# Reading a nanobody interface with a DUF2492 family protein

A glutamate projects from a helix of our target, a DUF2492 family protein, placing a negative charge just one turn from a hydrophobic valine and phenylalanine. A nanobody settling here has to accommodate both kinds of chemistry.

The target sequence: MEQLHAHEVLHMMEGNSYSEASLKEAIVKTFGEDQRFYTCSAENMDADELIVFLKQKGKFMPVENGFTVDITKVCNH

The starting nanobody: QLQLVESGGGLVQAGGSMRLSCAASRNVEGLSVGWHRQAPGKQRELVAKIYYDYTKYADSVKGRFTISRDNTKNTVYLQMNSLKVEDTAVYYCAAYDHRTRDEYWGQGTQVTVSS

Folding the sequences together gives this model.
């Protein structure tokens, strides 16, 4: 199983807002239902595990109708 | 290394409740911890898992079982309500570390639901 780096998900999120449900739907639509993800510190995550991992690592910021990617946590990559 | 020890299993009447405990030898906060079960003649199946604030349940147990974690006791619980005869199985605690790919299993605890 080829894993995709989580930066692809963060880039997809730029300029958009999400709920956890809509983010899951967007990930599945963009990358496929069976896609696994990795970061430099974790691997072999499905979409649900990735979403909670990124939330725990502070990659999201709240907005009026949900959350989006925190640009300050991504753009220095 | 991580050691997992299940407890709390036993005999219970259908409709009853039981709580299983999975005591870990160290903090499991960053691990995916779950319960699997294996009934005689069947494949082992995931019952519930917890990873940070994400929980997942098998369809057959949704609304009846609740997984939770107490990080101060390094313990993960499975509260089982409205038990059915088909819930009879050996229940295993398992943990997975996404950082190292390590997988850990307990020895299992028997749950028997009588009609």
């Amino acid at each position: 199983m080829e894993q995709l780096h989580a930066h692809e998900v963060l880039h997809m999120m730029e300029g958009n807002s999400y709920s956890e449900a809509s983010l899951k739907e967007a990930i599945v639509k963009t990358f496929g239902e069976d896609q696994r993800f990795y970061t430099c510190s974790a691997e072999n995550m499905d979409a649900d595990e990735l979403i909670v991992f990124l939330k725990q690592k502070g990659k999201f910021m709240p907005v009026e109708n949900g959350f989006t990617v925190d640009i300050t946590k991504v753009c220095n990559h | 290394q991580l050691q997992l020890v299940e407890s709390g299993g036993g005999l219970v009447q259908a409709g009853g409740s039981m709580r299983l405990s999975c005591a870990a030898s160290r903090n499991v906060e960053g691990l995916s911890v779950g319960w699997h079960r294996q009934a005689p003649g069947k494949q082992r199946e995931l019952v519930a898992k917890i990873y940070y604030d994400y929980t997942k349940y098998a369809d057959s147990v949704k609304g009846r079982f609740t997984i939770s974690r107490d990080n101060t006791k390094n313990t993960v619980y499975l509260q089982m309500n409205s038990l059915k005869v088909e819930d009879t199985a050996v229940y295993y605690c398992a943990a997975y570390d996404h950082r190292t790919r390590d997988e850990y299993w307990g020895q299992g605890t028997q749950v028997t639901v009588s009609s």

All structures and binding outcomes here are computed predictions, and none comes from an experiment. Numbering runs sequentially along each chain, not by an antibody scheme. Target residues are always marked as such, and the rest belong to the binder.

The glutamate is target Glu49. In the starting design, CDR2 covers its helix with Lys49, Tyr51, Tyr52, Asp53 and Tyr54, while CDR3 meets a neighbouring strand through Tyr96, His98 and Arg101. Each design is built from and compared with the reference, meaning the best design so far, initially the starting nanobody.

## Y51N/Y96N

Is Y51N/Y96N predicted to strengthen or weaken binding? To weaken it, so the reference stays.

Tyr51 rests against target Glu49 and Val52, and Tyr96 hydrogen-bonds to target Asn44. The shorter asparagines may fail to reach these partners, but no reliable pose emerges, and the mutations' effects cannot be separated.

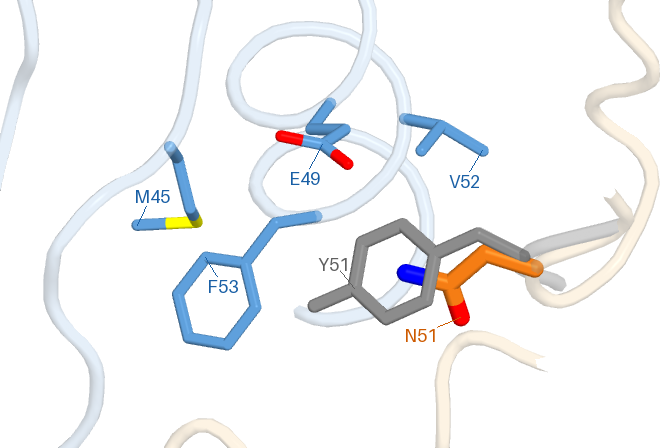
Y51N laid onto the reference pose, with the old side chain gray, the new one orange, and target Met45, Glu49, Val52 and Phe53 blue. Dashes in these pictures mark polar contacts in a single prediction; the discussion ignores those that don't recur across predictions.

## Y51F

Up, down or flat: where does Y51F take predicted binding? Up, and this design becomes the reference.

Phe51 keeps the tyrosine's contacts with target Glu49 and Val52 and adds target Phe53. Only a hydroxyl is removed, so a wholly nonpolar ring probably sits more comfortably against this hydrophobic patch.

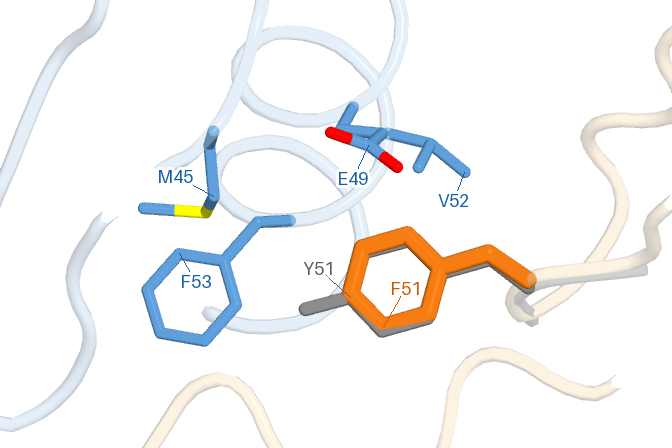
Y51F beside target Met45, Glu49, Val52 and Phe53.

## Y52V

Would Y52V be expected to bind any differently from the reference? Yes, far more weakly, so it is dropped.

Tyr52 lies against target Val52 and Gln56, further along the helix. The valine design cannot be placed with confidence. A short, branched side chain plausibly cannot cover the surface that the ring spans.

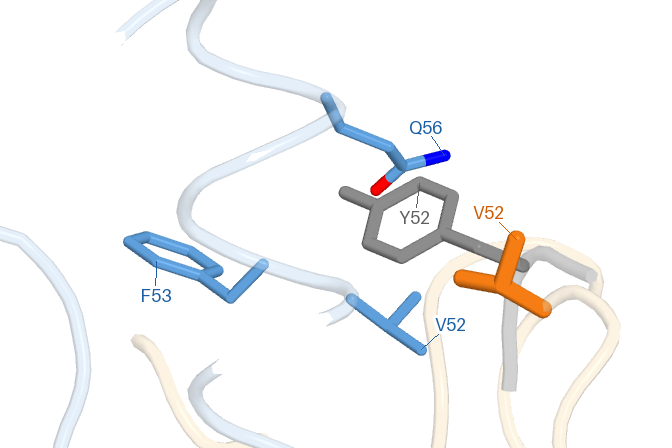
Y52V near target Val52, Phe53 and Gln56.

## K49Y/Y52H

Does K49Y/Y52H strengthen or weaken predicted binding? It weakens it greatly, and neither mutation is kept.

Tyrosine lacks the charge that pairs Lys49 with target Glu49, while histidine offers target Val52 and Gln56 a smaller, more polar ring than Tyr52. Either could matter, and there is no dependable pose to consult.

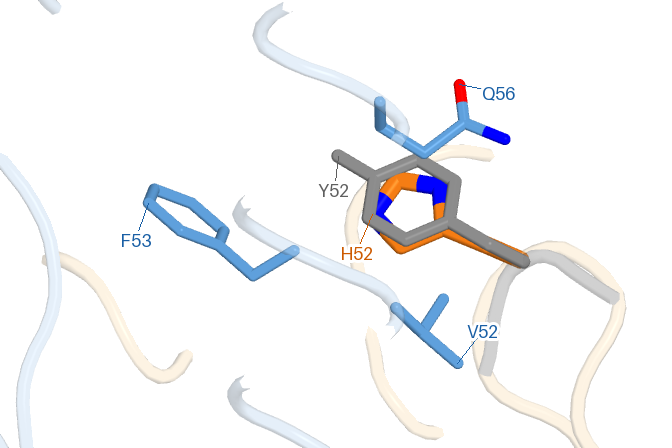
Y52H, one of the pair, with target Val52, Phe53 and Gln56.

## R99S

Is computed binding up, down or flat with R99S? Flat, so the reference keeps Arg99.

This CDR3 arginine only grazes target Ser41 and Ala42, and serine does the same. His98 gains a contact with target Ala42, without evident benefit. A position so lightly engaged seems to need neither length nor charge.

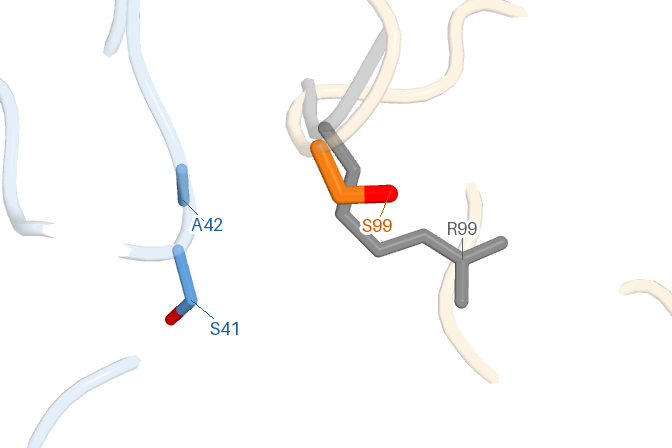
R99S next to target Ser41 and Ala42.

## K49N/R101N

Would K49N/R101N change how the nanobody is predicted to bind? Yes, it binds far more weakly in the model and is set aside.

Lys49 forms a salt bridge with target Glu49, as Arg101 does with target Glu43. Neutral asparagines cannot replace these pairings, and the pose becomes uncertain. Losing positive charge opposite an acidic surface is a likely cause, though the positions need not share the blame equally.

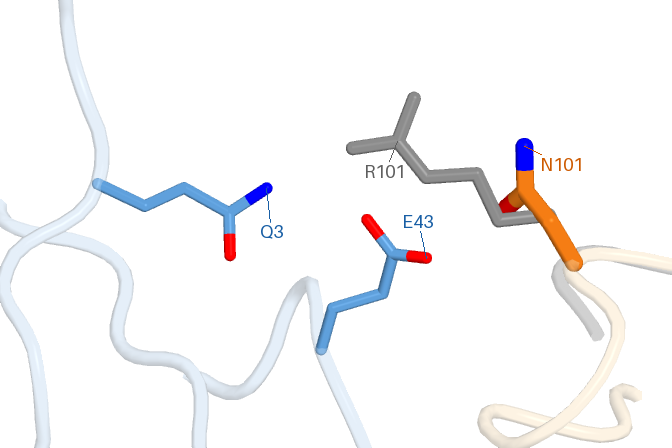
R101N laid onto the reference pose, near target Gln3 and Glu43.

## D53Q/H98Y

Should we expect D53Q/H98Y to strengthen or weaken binding? The prediction is much weaker binding, and the reference stands.

Asp53 pairs with target Lys55. His98 hydrogen-bonds to the backbone of target Glu43 and Asn44 and leans on target Met45. Glutamine removes a charge and tyrosine may crowd the strand, but without a trustworthy pose both explanations remain guesses.

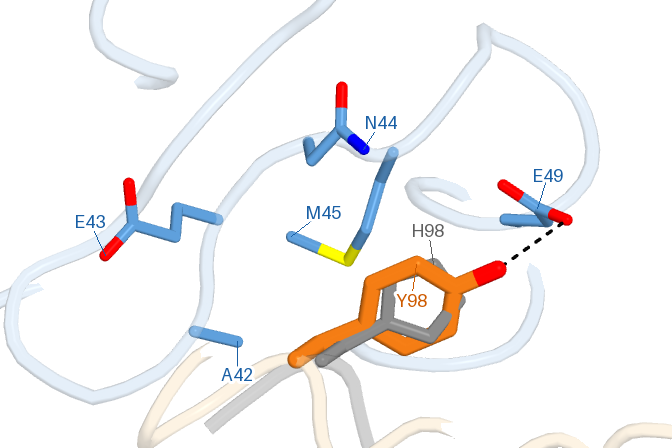
H98Y along target Ala42, Glu43, Asn44 and Met45.

## D53M

Up, down or flat: what does D53M do to modelled binding? Sharply down, so Asp53 stays.

Methionine cannot form the salt bridge to target Lys55, and no convincing pose results. This single mutation is more telling than the previous pair: it suggests that hydrophobic bulk is no substitute for the carboxylate.

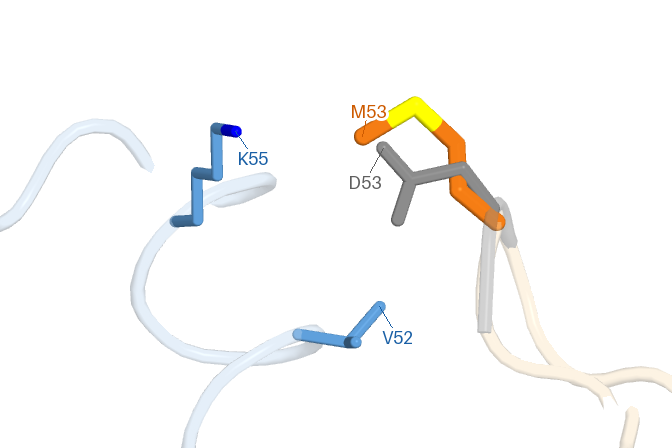
D53M beside target Val52 and Lys55.

## H98L/R101Y

Would H98L/R101Y bind any differently in the prediction? Yes, much more weakly, and it is discarded.

Leucine has none of the side-chain hydrogen-bonding ability that His98 brings to the strand, and tyrosine gives up the Arg101 salt bridge to target Glu43. The complex is too uncertain to show which matters more.

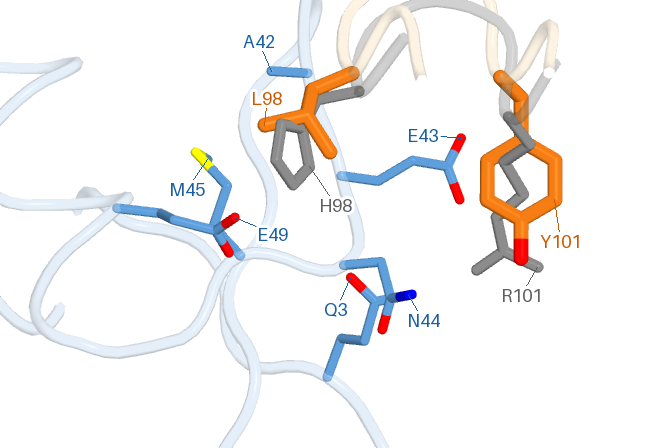
H98L/R101Y with target residues including Ala42, Glu43, Asn44 and Met45.

## Y52H

Is Y52H alone predicted to strengthen or weaken binding? To weaken it severely, so Tyr52 remains.

Even with Lys49 intact, the histidine design finds no reliable pose. Being aromatic is apparently not enough, and the contact with target Val52 and Gln56 may depend on tyrosine's larger ring.

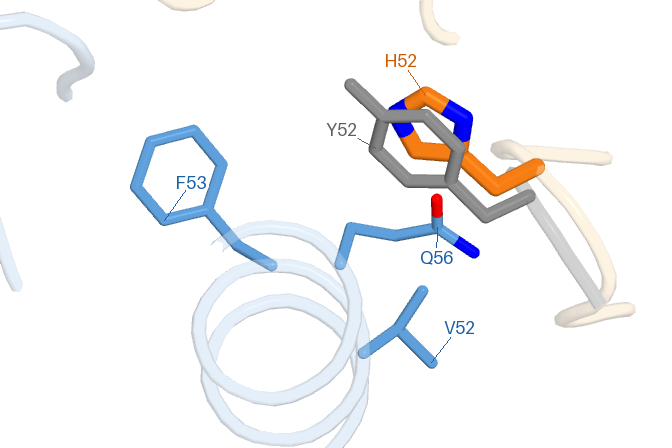
Y52H facing target Val52, Phe53 and Gln56.

## Y52I/H98F

Does Y52I/H98F send predicted binding up or down, or leave it flat? Far down, and the reference is unchanged.

Isoleucine removes the ring lying on target Val52 and Gln56, while phenylalanine removes histidine's nitrogens beside the target strand. No pose is credible. The result fits the earlier mutations of Tyr52, so it says little about Phe98 itself.

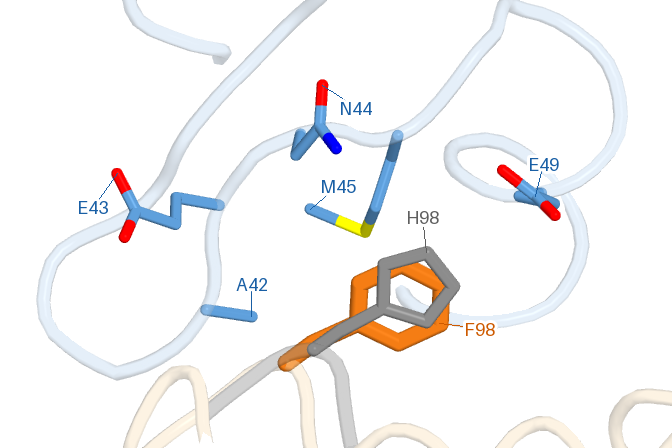
H98F beside target Ala42, Glu43, Asn44 and Met45.

## Y52R

Would Y52R be expected to bind differently from the reference? Yes, more weakly, so it is not kept.

The nanobody adopts a different pose, with Arg52 against target His11 instead of target Val52 and Gln56. Taken with the other replacements here, this suggests that Tyr52 helps hold CDR2 in place on the helix.

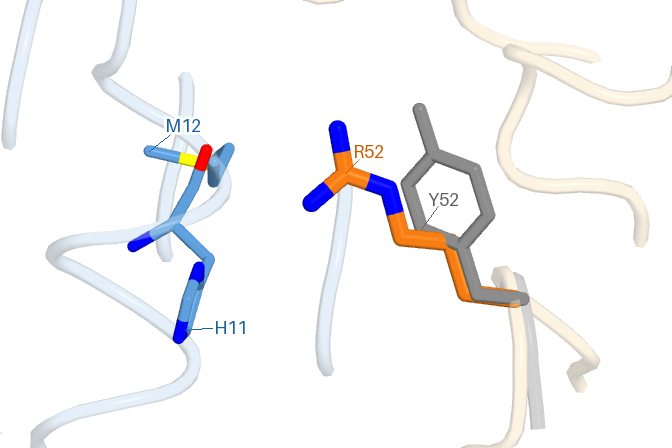
Y52R near target His11 and Met12, with the old binder laid onto the new pose.

## S32T/R101G

Does the model have S32T/R101G strengthening or weakening binding? Strengthening it, and both mutations enter the reference.

In CDR1, Ser32 only brushes target Glu49, whereas Thr32 hydrogen-bonds to it, perhaps because the added methyl group orients the hydroxyl. Gly101 gives up arginine's packing and salt bridge with target Glu43, and Tyr52 loses contact with target Val52. That salt bridge is evidently dispensable in this combination, although we cannot tell whether glycine itself helps.

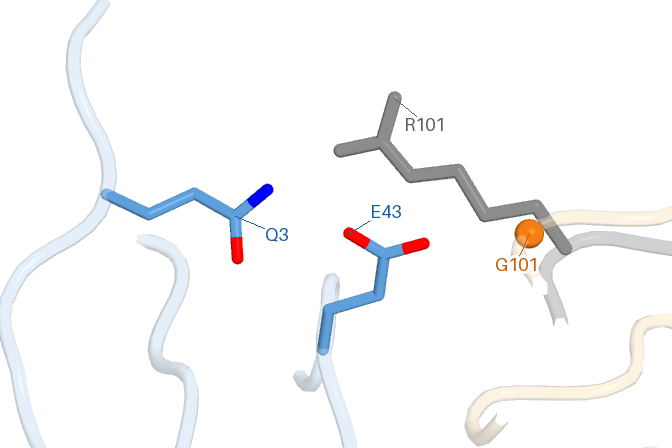
R101G with target Gln3 and Glu43.

## T32N/K49R

Up, down or flat: how does T32N/K49R affect computed binding? Steeply down, so both mutations are dropped.

In the reference, Thr32 hydrogen-bonds to target Glu49, and Lys49 now pairs with target Asp46 as well as target Glu49. The replacements preserve polarity and charge, yet give no dependable pose. Side-chain length and shape probably matter at one or both positions.

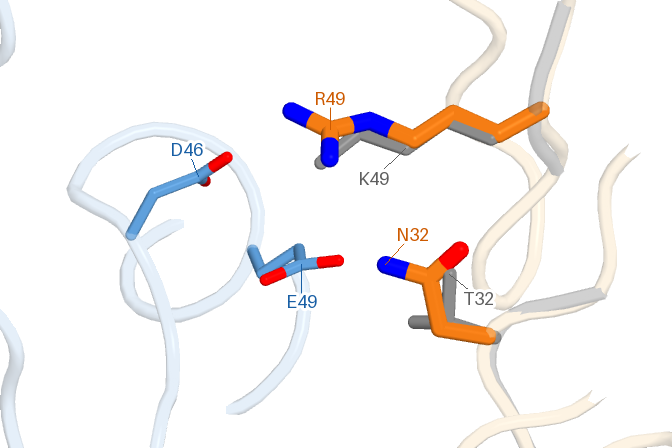
T32N/K49R laid onto the reference pose, with target Asp46 and Glu49.

## D53T/G101R

Would D53T/G101R bind any differently in the model? Yes, far more weakly, and the reference holds.

Threonine removes the charge facing target Lys55, while arginine returns where Gly101 hardly reaches target Glu43. The pose is unresolved. Given D53M, losing Asp53 is the natural suspect, but this pair does not isolate it.

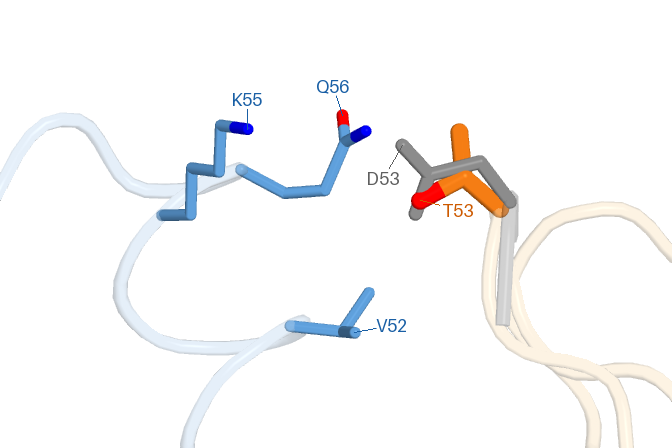
D53T near target Val52, Lys55 and Gln56.

## F51Y

Is F51Y predicted to strengthen or weaken binding in this newer background? To weaken it greatly, so Phe51 stays.

Tyr51 still touches target Glu49 and Val52 but loses target Phe53. Although Tyr52 regains target Val52, Asp53 loses its salt bridge to target Lys55. The hydroxyl seems to disturb the seating of the loop beyond its own position.

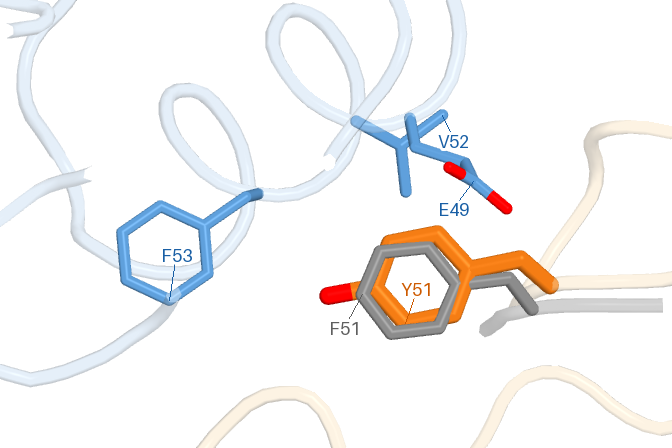
F51Y against target Glu49, Val52 and Phe53.

## Y54L/R99S

Is predicted binding up, down or flat with Y54L/R99S? Up, making this design the reference.

Leu54 keeps tyrosine's packing against target Asp48, Glu49 and Val52, without its hydrogen bond to target Asp48. Nearby, Lys56 now touches target Asp48, though it also approaches the like charge of target Lys24. Contact with target Val52 passes from Phe51 to Tyr52. Ser99, like the arginine, merely skims the target around its Ser41.

Since R99S alone is neutral in an earlier background, leucine is the likelier contributor, perhaps by leaving its neighbours room to settle.

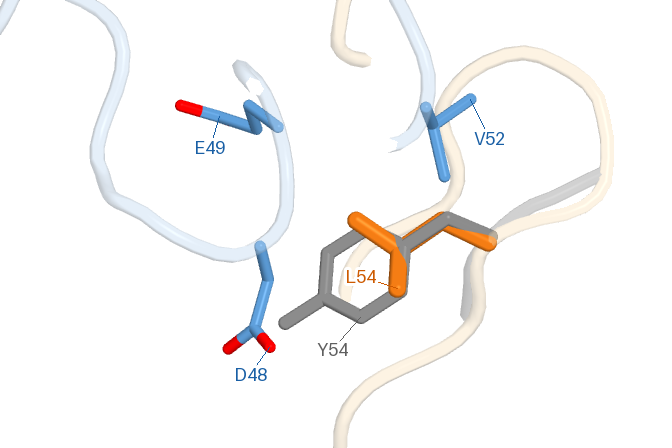
Y54L with target Asp48, Glu49 and Val52.

## T32S

Would T32S be expected to bind any differently? Yes, more weakly, so Thr32 is retained.

Serine loses the hydrogen bond to target Glu49, Lys49 loses target Asp46, and His98 loses target Ala42. Extra helix packing by Phe51 and Tyr52 does not make up the difference, nor does Lys56 leaving target Lys24 and pairing with target Asp46. This reversal supports a contribution from threonine itself, probably through the positioning of its hydroxyl.

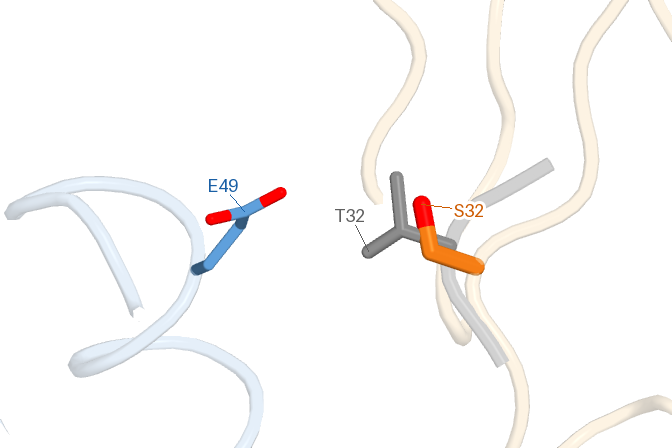
T32S beside target Glu49.

## S32T/Y51F/Y54L/R99S/R101G

The best design of the series carries these mutations together. It is predicted to bind far better than the starting nanobody, with a confidently modelled interface.

Its sequence: QLQLVESGGGLVQAGGSMRLSCAASRNVEGLTVGWHRQAPGKQRELVAKIFYDLTKYADSVKGRFTISRDNTKNTVYLQMNSLKVEDTAVYYCAAYDHSTGDEYWGQGTQVTVSS

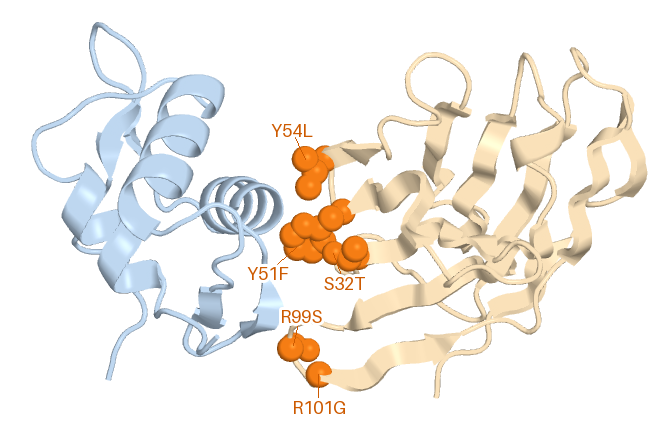
The final complex, with the target pale blue, the binder pale orange, and side chains that differ from the start as orange spheres.

## What this target wants from a binder

On the helix, the predictions favor close packing by CDR2: a hydroxyl-free Phe51 against target Phe53, the large ring of Tyr52 across target Val52 and Gln56, and probably a compact hydrophobic residue such as Leu54.

Around that patch, they favor matched polar partners. Thr32 hydrogen-bonds to target Glu49, Lys49 pairs with target Asp46 and Glu49, and Asp53 pairs with target Lys55. The final model also pairs Lys56 with target Asp48. Along the strand, Tyr96 and His98 supply hydrogen bonds, though they, like Lys49, are only ever changed alongside another residue. Binder positions 99 and 101 can be small and uncharged.

The predictions argue against a polar group at binder position 51, a smaller or charged replacement for Tyr52, and a neutral one for Asp53. They also counsel care around target Glu49, where even a conservative mutation can reduce modelled binding.